# Mutating an antibody Fv against L-threonylcarbamoyladenylate synthase

The target was L-threonylcarbamoyladenylate synthase from Candidatus Saccharibacteria.

Target sequence: MPQLFTSVNNDELINILNGGGIGVLPTDTVYGLVARAADPAVIQKMYDTKKRASQPGTLIASSINDLAKLGLDSNQLSLAAKFWPGQISVVVNADNVATYLKQTRDNLAVRIPDDPSLSRLLAQTGPLMTTSANVPGRPISSTITEAKAYFGDKVDFYVDGGTITNNQPSTIIGLDEHANIIIFRRGAVDIDRLFTK

Starting Fv, with heavy (HC) and light (LC) chains each numbered sequentially: VH: EVQLQQSGPELVKPGASVKISCKASGYTSTDAYINWVKQSHGKNLEWIGLIEEIFAHTRYNQKFKGKATLTVDKSSRTAYMELLSLTSEDSAVYYCARFGLENEDPIVWGAGTTVTVSS VL: DIQMTQTTSSLSASLGDRVTISCRASQDIKENLHWYQQKPDGTVNLLIFYADYLQSGVPSRFSGSGSGTDYSLTISNLEQEDIATYFCQQVYKDPYTFGGGTKLEIK

Here is the predicted structure of the unmutated complex.
């Protein structure tokens, strides 16, 4: 039976994640299905549970250093740091990231969330792979009730953060060879306002 | 309403190449794969590969590496497949199909593009 | 490559019948299976995704089931418009292979 929590600020939740558990928790954007990035078997379990064997999600972390330890390009991470903490994901070169994590990609979207409680959890678990809490082709969960309808007993925990009413995923950007912004997905942050006079 | 509009039929000579287009419209998300599928003799379906709409990452069925090249023009929401060094075995109907990633967009197929290779 | 087998290549049934079409994978595909209907004019529609999710707008007389290596598509009240060829596809591992199809005809 999945354990139910009401906050990401919980030592037992951290122990479940560090012990190889997967589950659903609220982020600063949407409810996400999450797993520790460092655990190959746990990542495979997460991908099978999501029905997403061919496409990785977004890595979230408490620090740039934790992302770099996974093999992500340190120079690109340093350039991305000015957007974080925030609801902007940045695509970073992942050539040196293990295949179980990046699958067939040569880059990954990564983010440091703007959520102090989630950041404290991430500091103790390390980076988490995240994907939206749904089955592809169905709506993203706005409540834990909806998430339970998708995942049932296939996960180890649910964290009930209430109803997420503005259910927009992060904005995804990339940086070209001249550090100019390329917009890949418009989402929670209006990137045009950041550059408009 | 999500729609995929494919380019019209092609009659080509052996040894030539052809480029088929697949334009997506009527959806709110760009998080999708565009898959390409070959149907031979009105029966057998073969997956050629896919291209990610946002990042242009490609994956190919090994059988079609060197035969097919997938690209995307993000600004026009149009995916392309180029078939090289055509032979009579390449005569088929070619479909594109859009598979959503983290959203509720339906899986949608184009109407198909008939390619006829004649000497 | 994961081989997908639809052992029945052609099936005849009467209007109103319950019809079951089978699809077998050469290995566990973790319910990563889609069902498609191809009409005689070549139009392809998704019916069922990830083994048992009904696509929006598809009549409820269509249903999917199965796990592991064995999957089924069921039509519970056959109608004239259901004359088509039905394909399964696994989307678990590259290449995303299809079954050989099952052509459904009305007696």
């Amino acid at each position: 039976m999945p354990q139910l929590f009401t906050s990401v600020n919980n030592d037992e939740l951290i122990n479940i994640l560090n012990g190889g558990g997967i589950g659903v928790l609220p982020t600063d954007t949407v409810y996400g299905l999450v797993a520790r990035a460092a655990d190959p078997a746990v990542i495979q379990k997460m991908y099978d549970t999501k029905k997403r064997a061919s496409q990785p999600g977004t890595l979230i972390a408490s620090s740039i250093n934790d992302l770099a330890k996974l093999g992500l390009d340190s120079n690109q991470l340093s350039l991305a740091a000015k957007f974080w903490p925030g609801q902007i994901s940045v695509v970073v070169n992942a050539d040196n990231v293990a295949t179980y994590l990046k699958q067939t990609r040569d880059n990954l979207a990564v983010r440091i969330p703007d959520d102090p409680s989630l950041s404290r959890l991430l500091a103790q678990t390390g980076p988490l792979m995240t994907t939206s809490a749904n089955v592809p082709g169905r709506p993203i969960s706005s409540t834990i009730t909806e998430a339970k309808a998708y995942f049932g007993d296939k996960v180890d925990f649910y964290v009930d953060g209430g109803t997420i009413t503005n259910n927009q995923p992060s904005t995804i950007i990339g940086l070209d060879e001249h550090a100019n912004i390329i917009i890949f997905r418009r989402g929670a942050v209006d990137i045009d306002r950041l550059f408009t006079k | 309403e999500v729609q995929l509009q494919q380019s019209g039929p092609e009659l080509v000579k052996p040894g030539a190449s052809v480029k088929i287009s697949c334009k997506a419209s009527g959806y709110t998300s760009t998080d999708a794969y565009i898959n390409w599928v070959k149907q031979s003799h009105g029966k057998n379906l073969e997956w050629i590969g896919l291209i990610e709409e946002i990042f242009a990452h490609t994956r190919y069925n090994q059988k079609f590496k060197g035969k097919a090249t997938l690209t995307v023009d993000k600004s026009s929401r149009t995916a392309y497949m180029e078939l090289l060094s055509l032979t009579s075995e390449d005569s088929a109907v070619y479909y594109c199909a859009r598979f959503g990633l983290e959203n509720e967009d339906p899986i949608v197929w184009g109407a198909g593009t008939t390619v006829t290779v004649s000497s | 490559d994961i081989q997908m087998t639809q052992t029945t290549s052609s099936l005849s049934a009467s209007l109103g019948d319950r019809v079951t079409i089978s699809c077998r994978a050469s290995q566990d595909i973790k319910e990563n299976l889609h069902w498609y209907q191809q009409k005689p004019d070549g139009t392809v529609n998704l019916l069922i995704f990830y083994a048992d999710y009904l696509q929006s707008g598809v009549p409820s007389r269509f249903s999917g089931s199965g796990s592991g290596t064995d999957y089924s598509l069921t039509i519970s009240n056959l109608e004239q418009e259901d004359i088509a060829t039905y394909f399964c596809q696994q989307v678990y591992k590259d290449p995303y292979t299809f079954g050989g199809g099952t052509k459904l005809e009305i007696k």

All structures and effects described here are computed predictions, untested in the laboratory.

1. HC E104H, in CDR-H3, was predicted to destabilize the complex relative to the starting design, the first incumbent. HC Glu104 had packed against target Arg138 and Pro139, whereas histidine reached only the proline. A salt bridge from HC Glu102 to target Arg52 also disappeared. An acid probably suits the neighborhood of Arg138 better than a largely neutral ring.

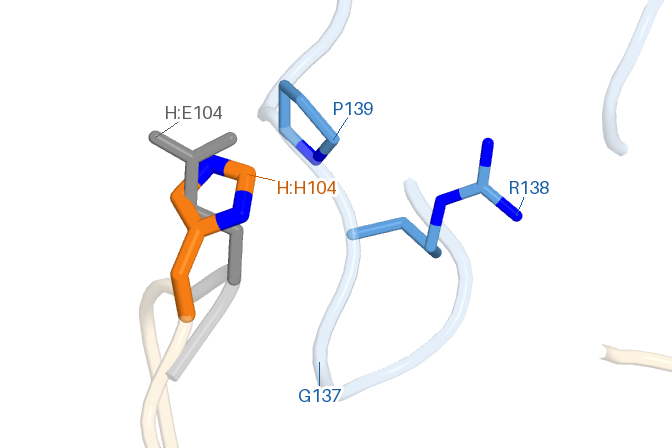
HC E104H beside target Gly137, Arg138 and Pro139, with the old side chain gray, the new one orange and target residues blue. In every panel, a dashed line is a polar contact in that particular model; a bond that most other predictions lack is treated as absent in the text.

2. With HC L101Y, also in CDR-H3, predicted stability was essentially unchanged. Leucine had rested on target Gln55, and tyrosine lay against target Arg52 and Pro136 instead. One packing arrangement apparently substituted for another, and the incumbent stayed.

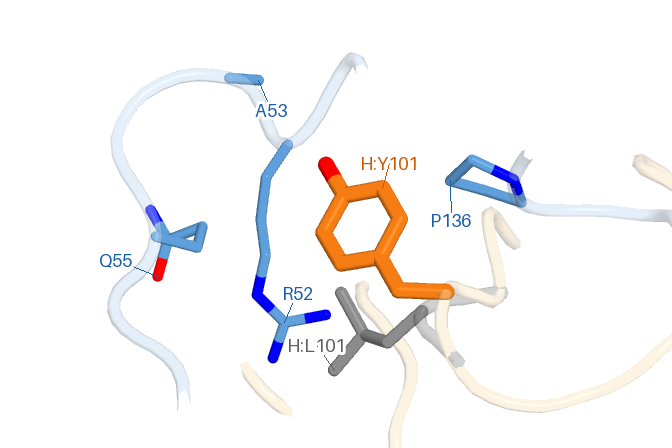
HC L101Y with target Arg52, Ala53, Gln55 and Pro136.

3. Together, the CDR-H3 mutations HC G100S and E102Y were predicted to destabilize the complex greatly. HC Gly100 had only grazed target Pro136, while HC Glu102 had packed and formed a salt bridge with target Arg52. The variant could not be placed reliably, so its contacts are unknown. Lost charge or a crowded loop could each be responsible.

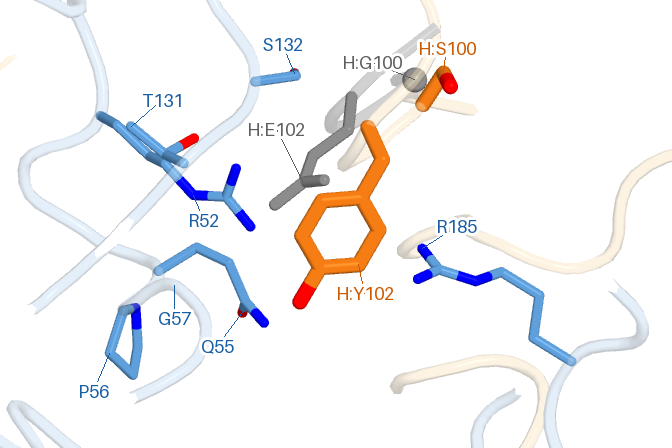
HC G100S and E102Y overlaid on the earlier design's pose, near target Arg52, Gln55 and Ser132.

4. A large destabilization was predicted for HC E52D with F55W, both in CDR-H2. The shorter aspartate kept the salt bridge to target Arg105. Tryptophan retained phenylalanine's packing on target Val91 and Phe184 but exchanged Arg105 for Asn107. The larger ring may have fitted poorly, although these modest contact changes hardly explain the size of the loss.

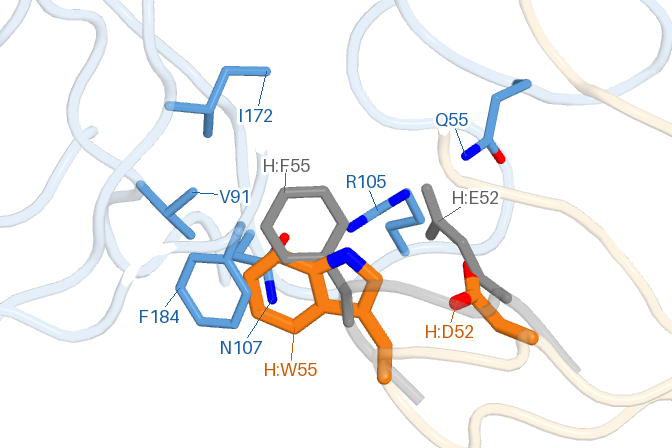
HC E52D and F55W with target Val91, Arg105, Asn107 and Phe184.

5. The variant combining HC Y33T in CDR-H1 and LC Y53R in CDR-L2 was predicted to destabilize the complex severely. HC Tyr33 had packed on and hydrogen-bonded to target Gln55, and LC Tyr53 had covered target Val135. No dependable pose emerged. Threonine offers less packing surface, and arginine puts charge near a hydrophobic residue, but their effects could not be separated.

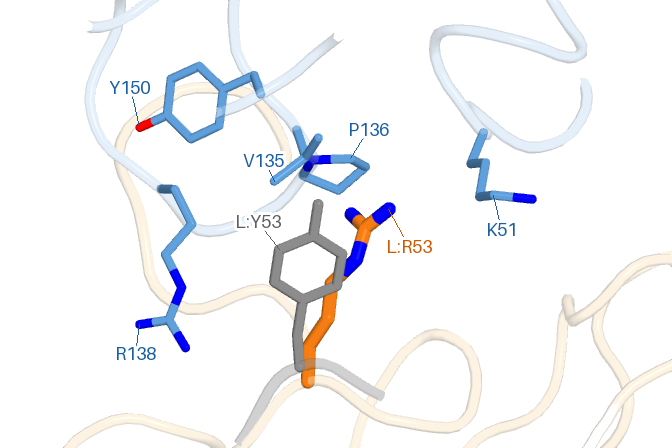
LC Y53R with target Lys51, Val135, Pro136 and Arg138.

6. HC I54P, in CDR-H2, left predicted stability about level. Proline packed on target Phe184 as isoleucine had, suggesting that either nonpolar side chain could serve. The hydrogen bond from HC Tyr33 to target Gln55 vanished at no evident cost. The incumbent was retained.

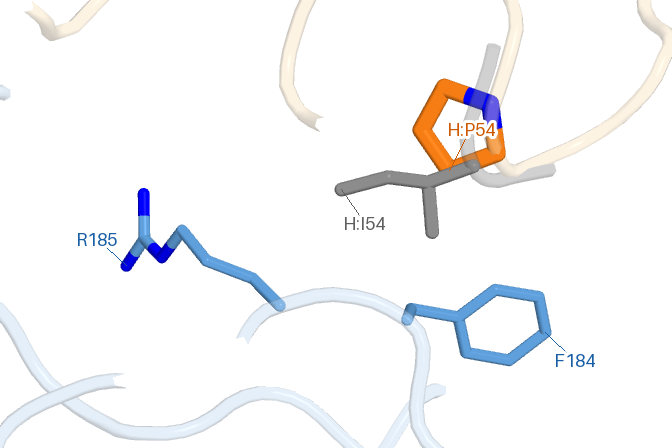
HC I54P beside target Phe184 and Arg185.

7. On its own, HC Y33L was predicted to stabilize the complex, and it gave a new incumbent. Leucine gave up tyrosine's hydrogen bond to target Gln55 but preserved the packing, while HC Ile54 gained contact with target Arg185. Nonpolar contact thus seemed more useful here than the hydroxyl, and the smaller residue may have let neighboring CDR-H2 settle closer.

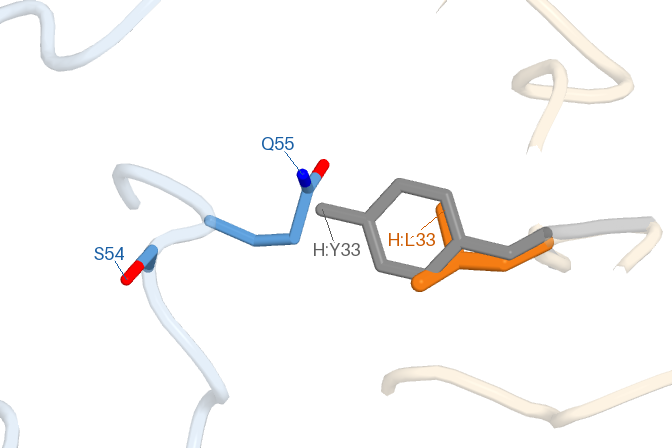
HC Y33L beside target Ser54 and Gln55.

8. Adding HC I54P and the CDR-H3 mutation HC N103S made little predicted difference, and neither was kept. Proline held target Phe184 but lost the contact with Arg185. Serine maintained asparagine's hydrogen bond to target Gly137, which ran between backbones and so needed no particular side chain.

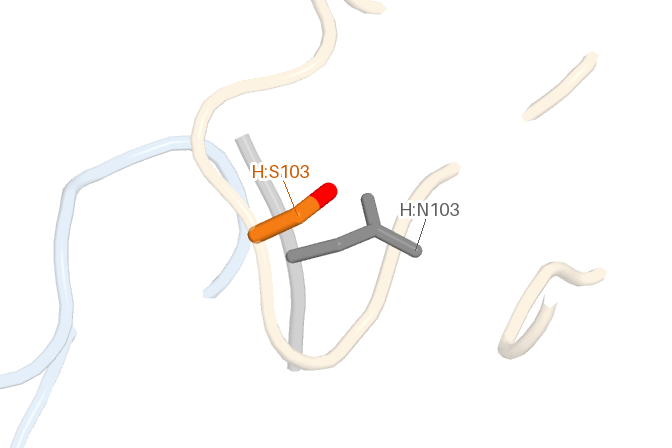
HC N103S, with no target residue near enough to be shown.

9. Paired with HC T58P in CDR-H2, HC N103S was predicted to stabilize the complex, and both mutations entered the incumbent. Position 58 made no persistent target contact before or after. Serine now only brushed target residues 137–139, but the backbone of HC Leu101 gained hydrogen bonds to target Asn134 and Gly137. HC Glu102 left target Arg52 for Ile140. CDR-H3 appeared to have reseated, though neither mutation was tried alone.

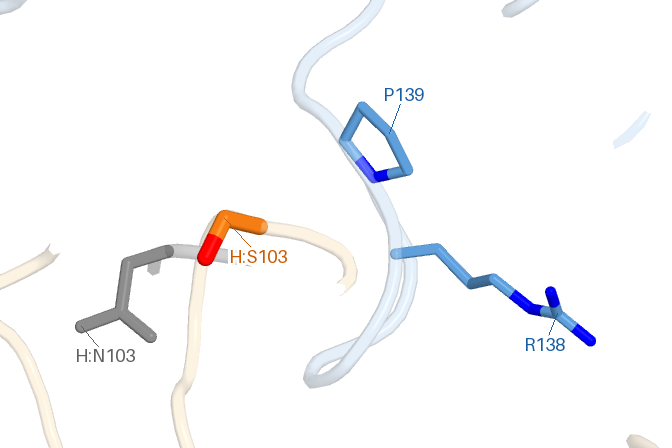
HC N103S near target Arg138 and Pro139.

10. HC G100D with LC K30R, in CDR-L1, was predicted to destabilize the complex sharply. Aspartate lost glycine's backbone hydrogen bond to target Gly137, and neighboring HC Leu101 lost its bond to target Asn134. Arginine kept lysine's salt bridge with target Asp48, but the backbone hydrogen bond to target Lys51 disappeared. A side chain at HC 100 may obstruct the close approach of the loops, although the LC mutation could also have contributed.

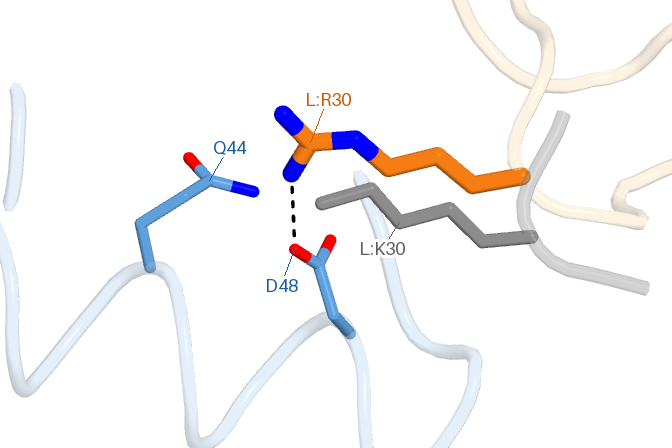
LC K30R with target Gln44 and Asp48.

11. Destabilization was also the prediction for HC S103I. Serine had lightly touched target residues 137–139, whereas isoleucine found no lasting contact. HC Leu101 lost both backbone hydrogen bonds, and HC Phe99 came off target Pro136. The branched hydrophobic side chain probably disturbed the seating of CDR-H3, which the restored salt bridge between HC Glu102 and target Arg52 did not offset.

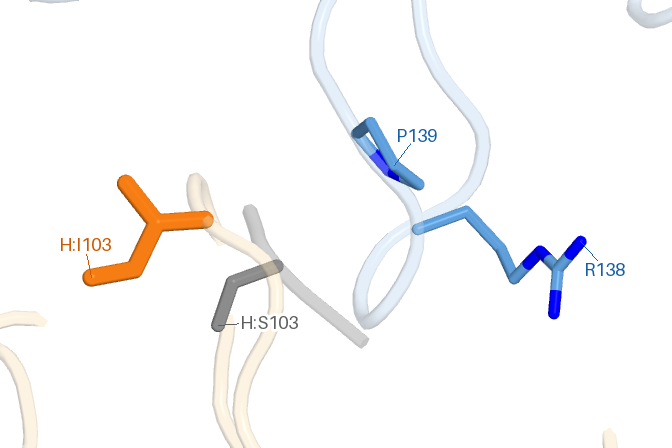
HC S103I near target Arg138 and Pro139.

12. The CDR-H3 pair HC E104D and P106G was predicted to stabilize the complex and was carried forward. Glutamate had by now packed only on target Pro139; aspartate kept that contact and added a salt bridge to target Arg138. Neither residue at HC 106 steadily touched the target, and HC Asp31 lost its salt bridge to target Arg185. The shorter acid may have aligned better, glycine may have relaxed the loop, or both.

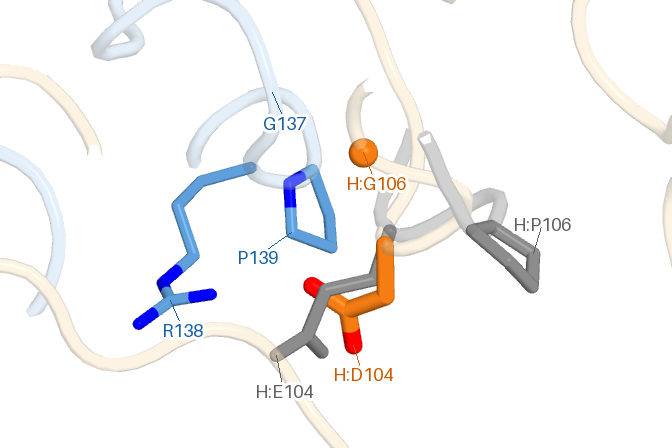
HC E104D and P106G with target Gly137, Arg138 and Pro139.

13. HC F99S, in CDR-H3, was predicted to destabilize the complex. The phenyl ring had lain against target Pro136 and Gly137, and serine made no sustained contact. HC Gly100 regained its backbone bond to target Gly137 and HC Asp31 its salt bridge to target Arg185, but these apparently could not replace aromatic packing on the loop.

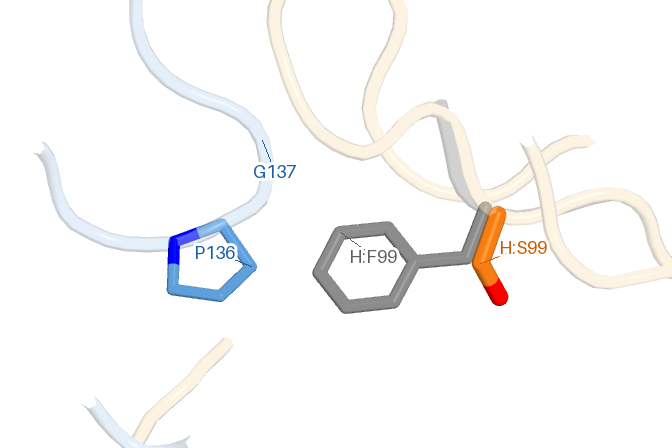
HC F99S beside target Pro136 and Gly137.

14. For HC E52D combined with the framework mutation LC F49K, the prediction was strong destabilization. This time aspartate lost the salt bridge to target Arg105. Phenylalanine had packed on target Gly137 and Arg138; lysine hydrogen-bonded to the Gly137 backbone but brought positive charge against the arginine. LC Tyr53 and Leu54 also lost their holds on that target loop. Either mutation could have been costly.

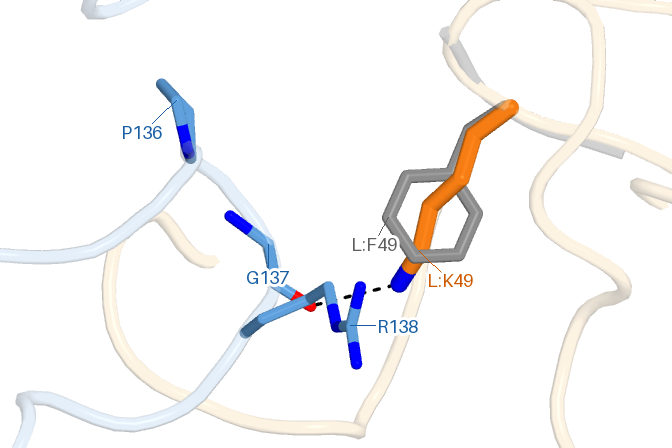
LC F49K with target Pro136, Gly137 and Arg138.

15. LC Y50F, in CDR-L2, had no appreciable predicted effect, so the incumbent stood. Removing the hydroxyl eliminated a hydrogen bond to the backbone of target Lys51, while the ring still packed on target Lys51, Val135 and Pro136. The ring evidently supplied most of this residue's contribution.

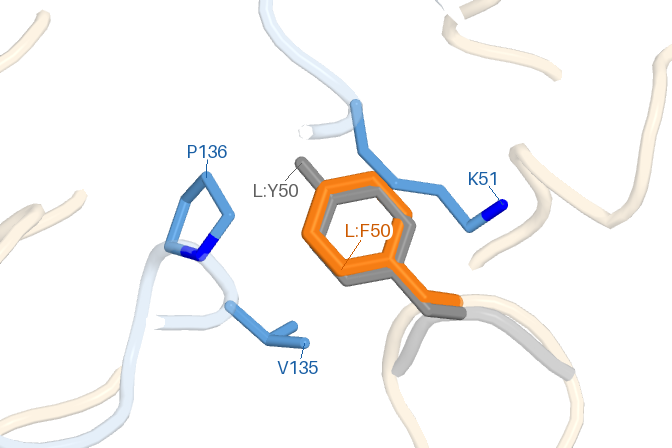
LC Y50F with target Lys51, Val135 and Pro136.

16. HC F55I with HC E102Y was predicted to destabilize the complex greatly. Phenylalanine had nestled among target Val91, Arg105, Ile172 and Phe184, but isoleucine merely skimmed target Asp106 and Asn107. The antibody shifted, and HC Tyr102 packed on target Ala109, Ile172, Phe184 and Arg185, whereas glutamate had touched Ile140. Tyrosine seemed to take over part of the vacated patch at the expense of the earlier arrangement, though neither mutation was isolated.

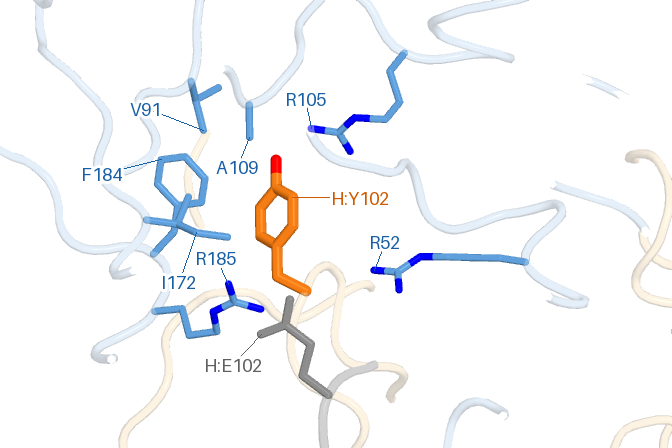
HC E102Y, with the old binder overlaid on the new pose, near target Ala109, Ile172, Phe184 and Arg185.

The best design was variant 12, carrying HC Y33L, T58P, N103S, E104D and P106G. It had a confidently modelled interface and was predicted to form a far more stable complex than the starting Fv.

Final sequence: VH: EVQLQQSGPELVKPGASVKISCKASGYTSTDALINWVKQSHGKNLEWIGLIEEIFAHPRYNQKFKGKATLTVDKSSRTAYMELLSLTSEDSAVYYCARFGLESDDGIVWGAGTTVTVSS VL: DIQMTQTTSSLSASLGDRVTISCRASQDIKENLHWYQQKPDGTVNLLIFYADYLQSGVPSRFSGSGSGTDYSLTISNLEQEDIATYFCQQVYKDPYTFGGGTKLEIK

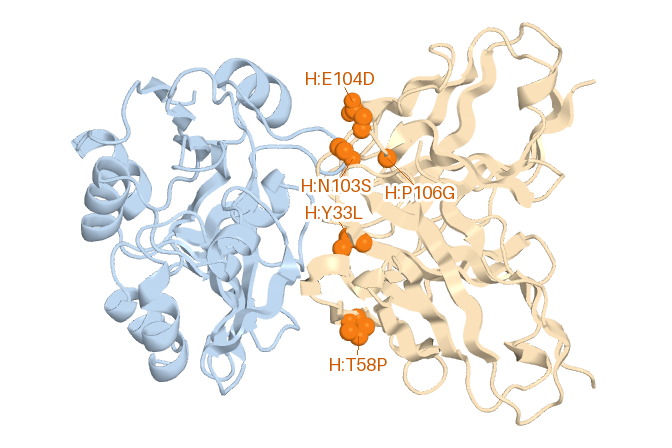
The final complex, with the target pale blue, the Fv pale orange and side chains that differ from the start as orange spheres.

The predictions favored covering the target's Asn134–Ile140 loop with aromatic rings and backbone hydrogen bonds. HC Phe99 and LC Phe49, Tyr50 and Tyr53 supplied the rings, with phenylalanine serving equally at LC 50. HC Leu101 supplied backbone bonds, in the company of small residues at HC 100 and 103. An acid at HC 104 suited target Arg138, with aspartate favored alongside HC Gly106 and serine at HC 103 favored alongside HC Pro58.

Elsewhere, the favored design placed HC Phe55 in the patch around target Val91, Ile172 and Phe184, with a nonpolar neighbor at HC 54. It set HC Leu33 against target Gln55, and paired HC Glu52 with target Arg105 and LC Lys30 with target Asp48.

The clearest things to avoid were serine at HC 99, isoleucine at HC 103 and histidine at HC 104. Evidence from double mutants alone also argued against shortening HC Glu52, resizing HC Phe55, enlarging HC Gly100, placing tyrosine at HC 102, or replacing LC Phe49 or Tyr53 with basic residues.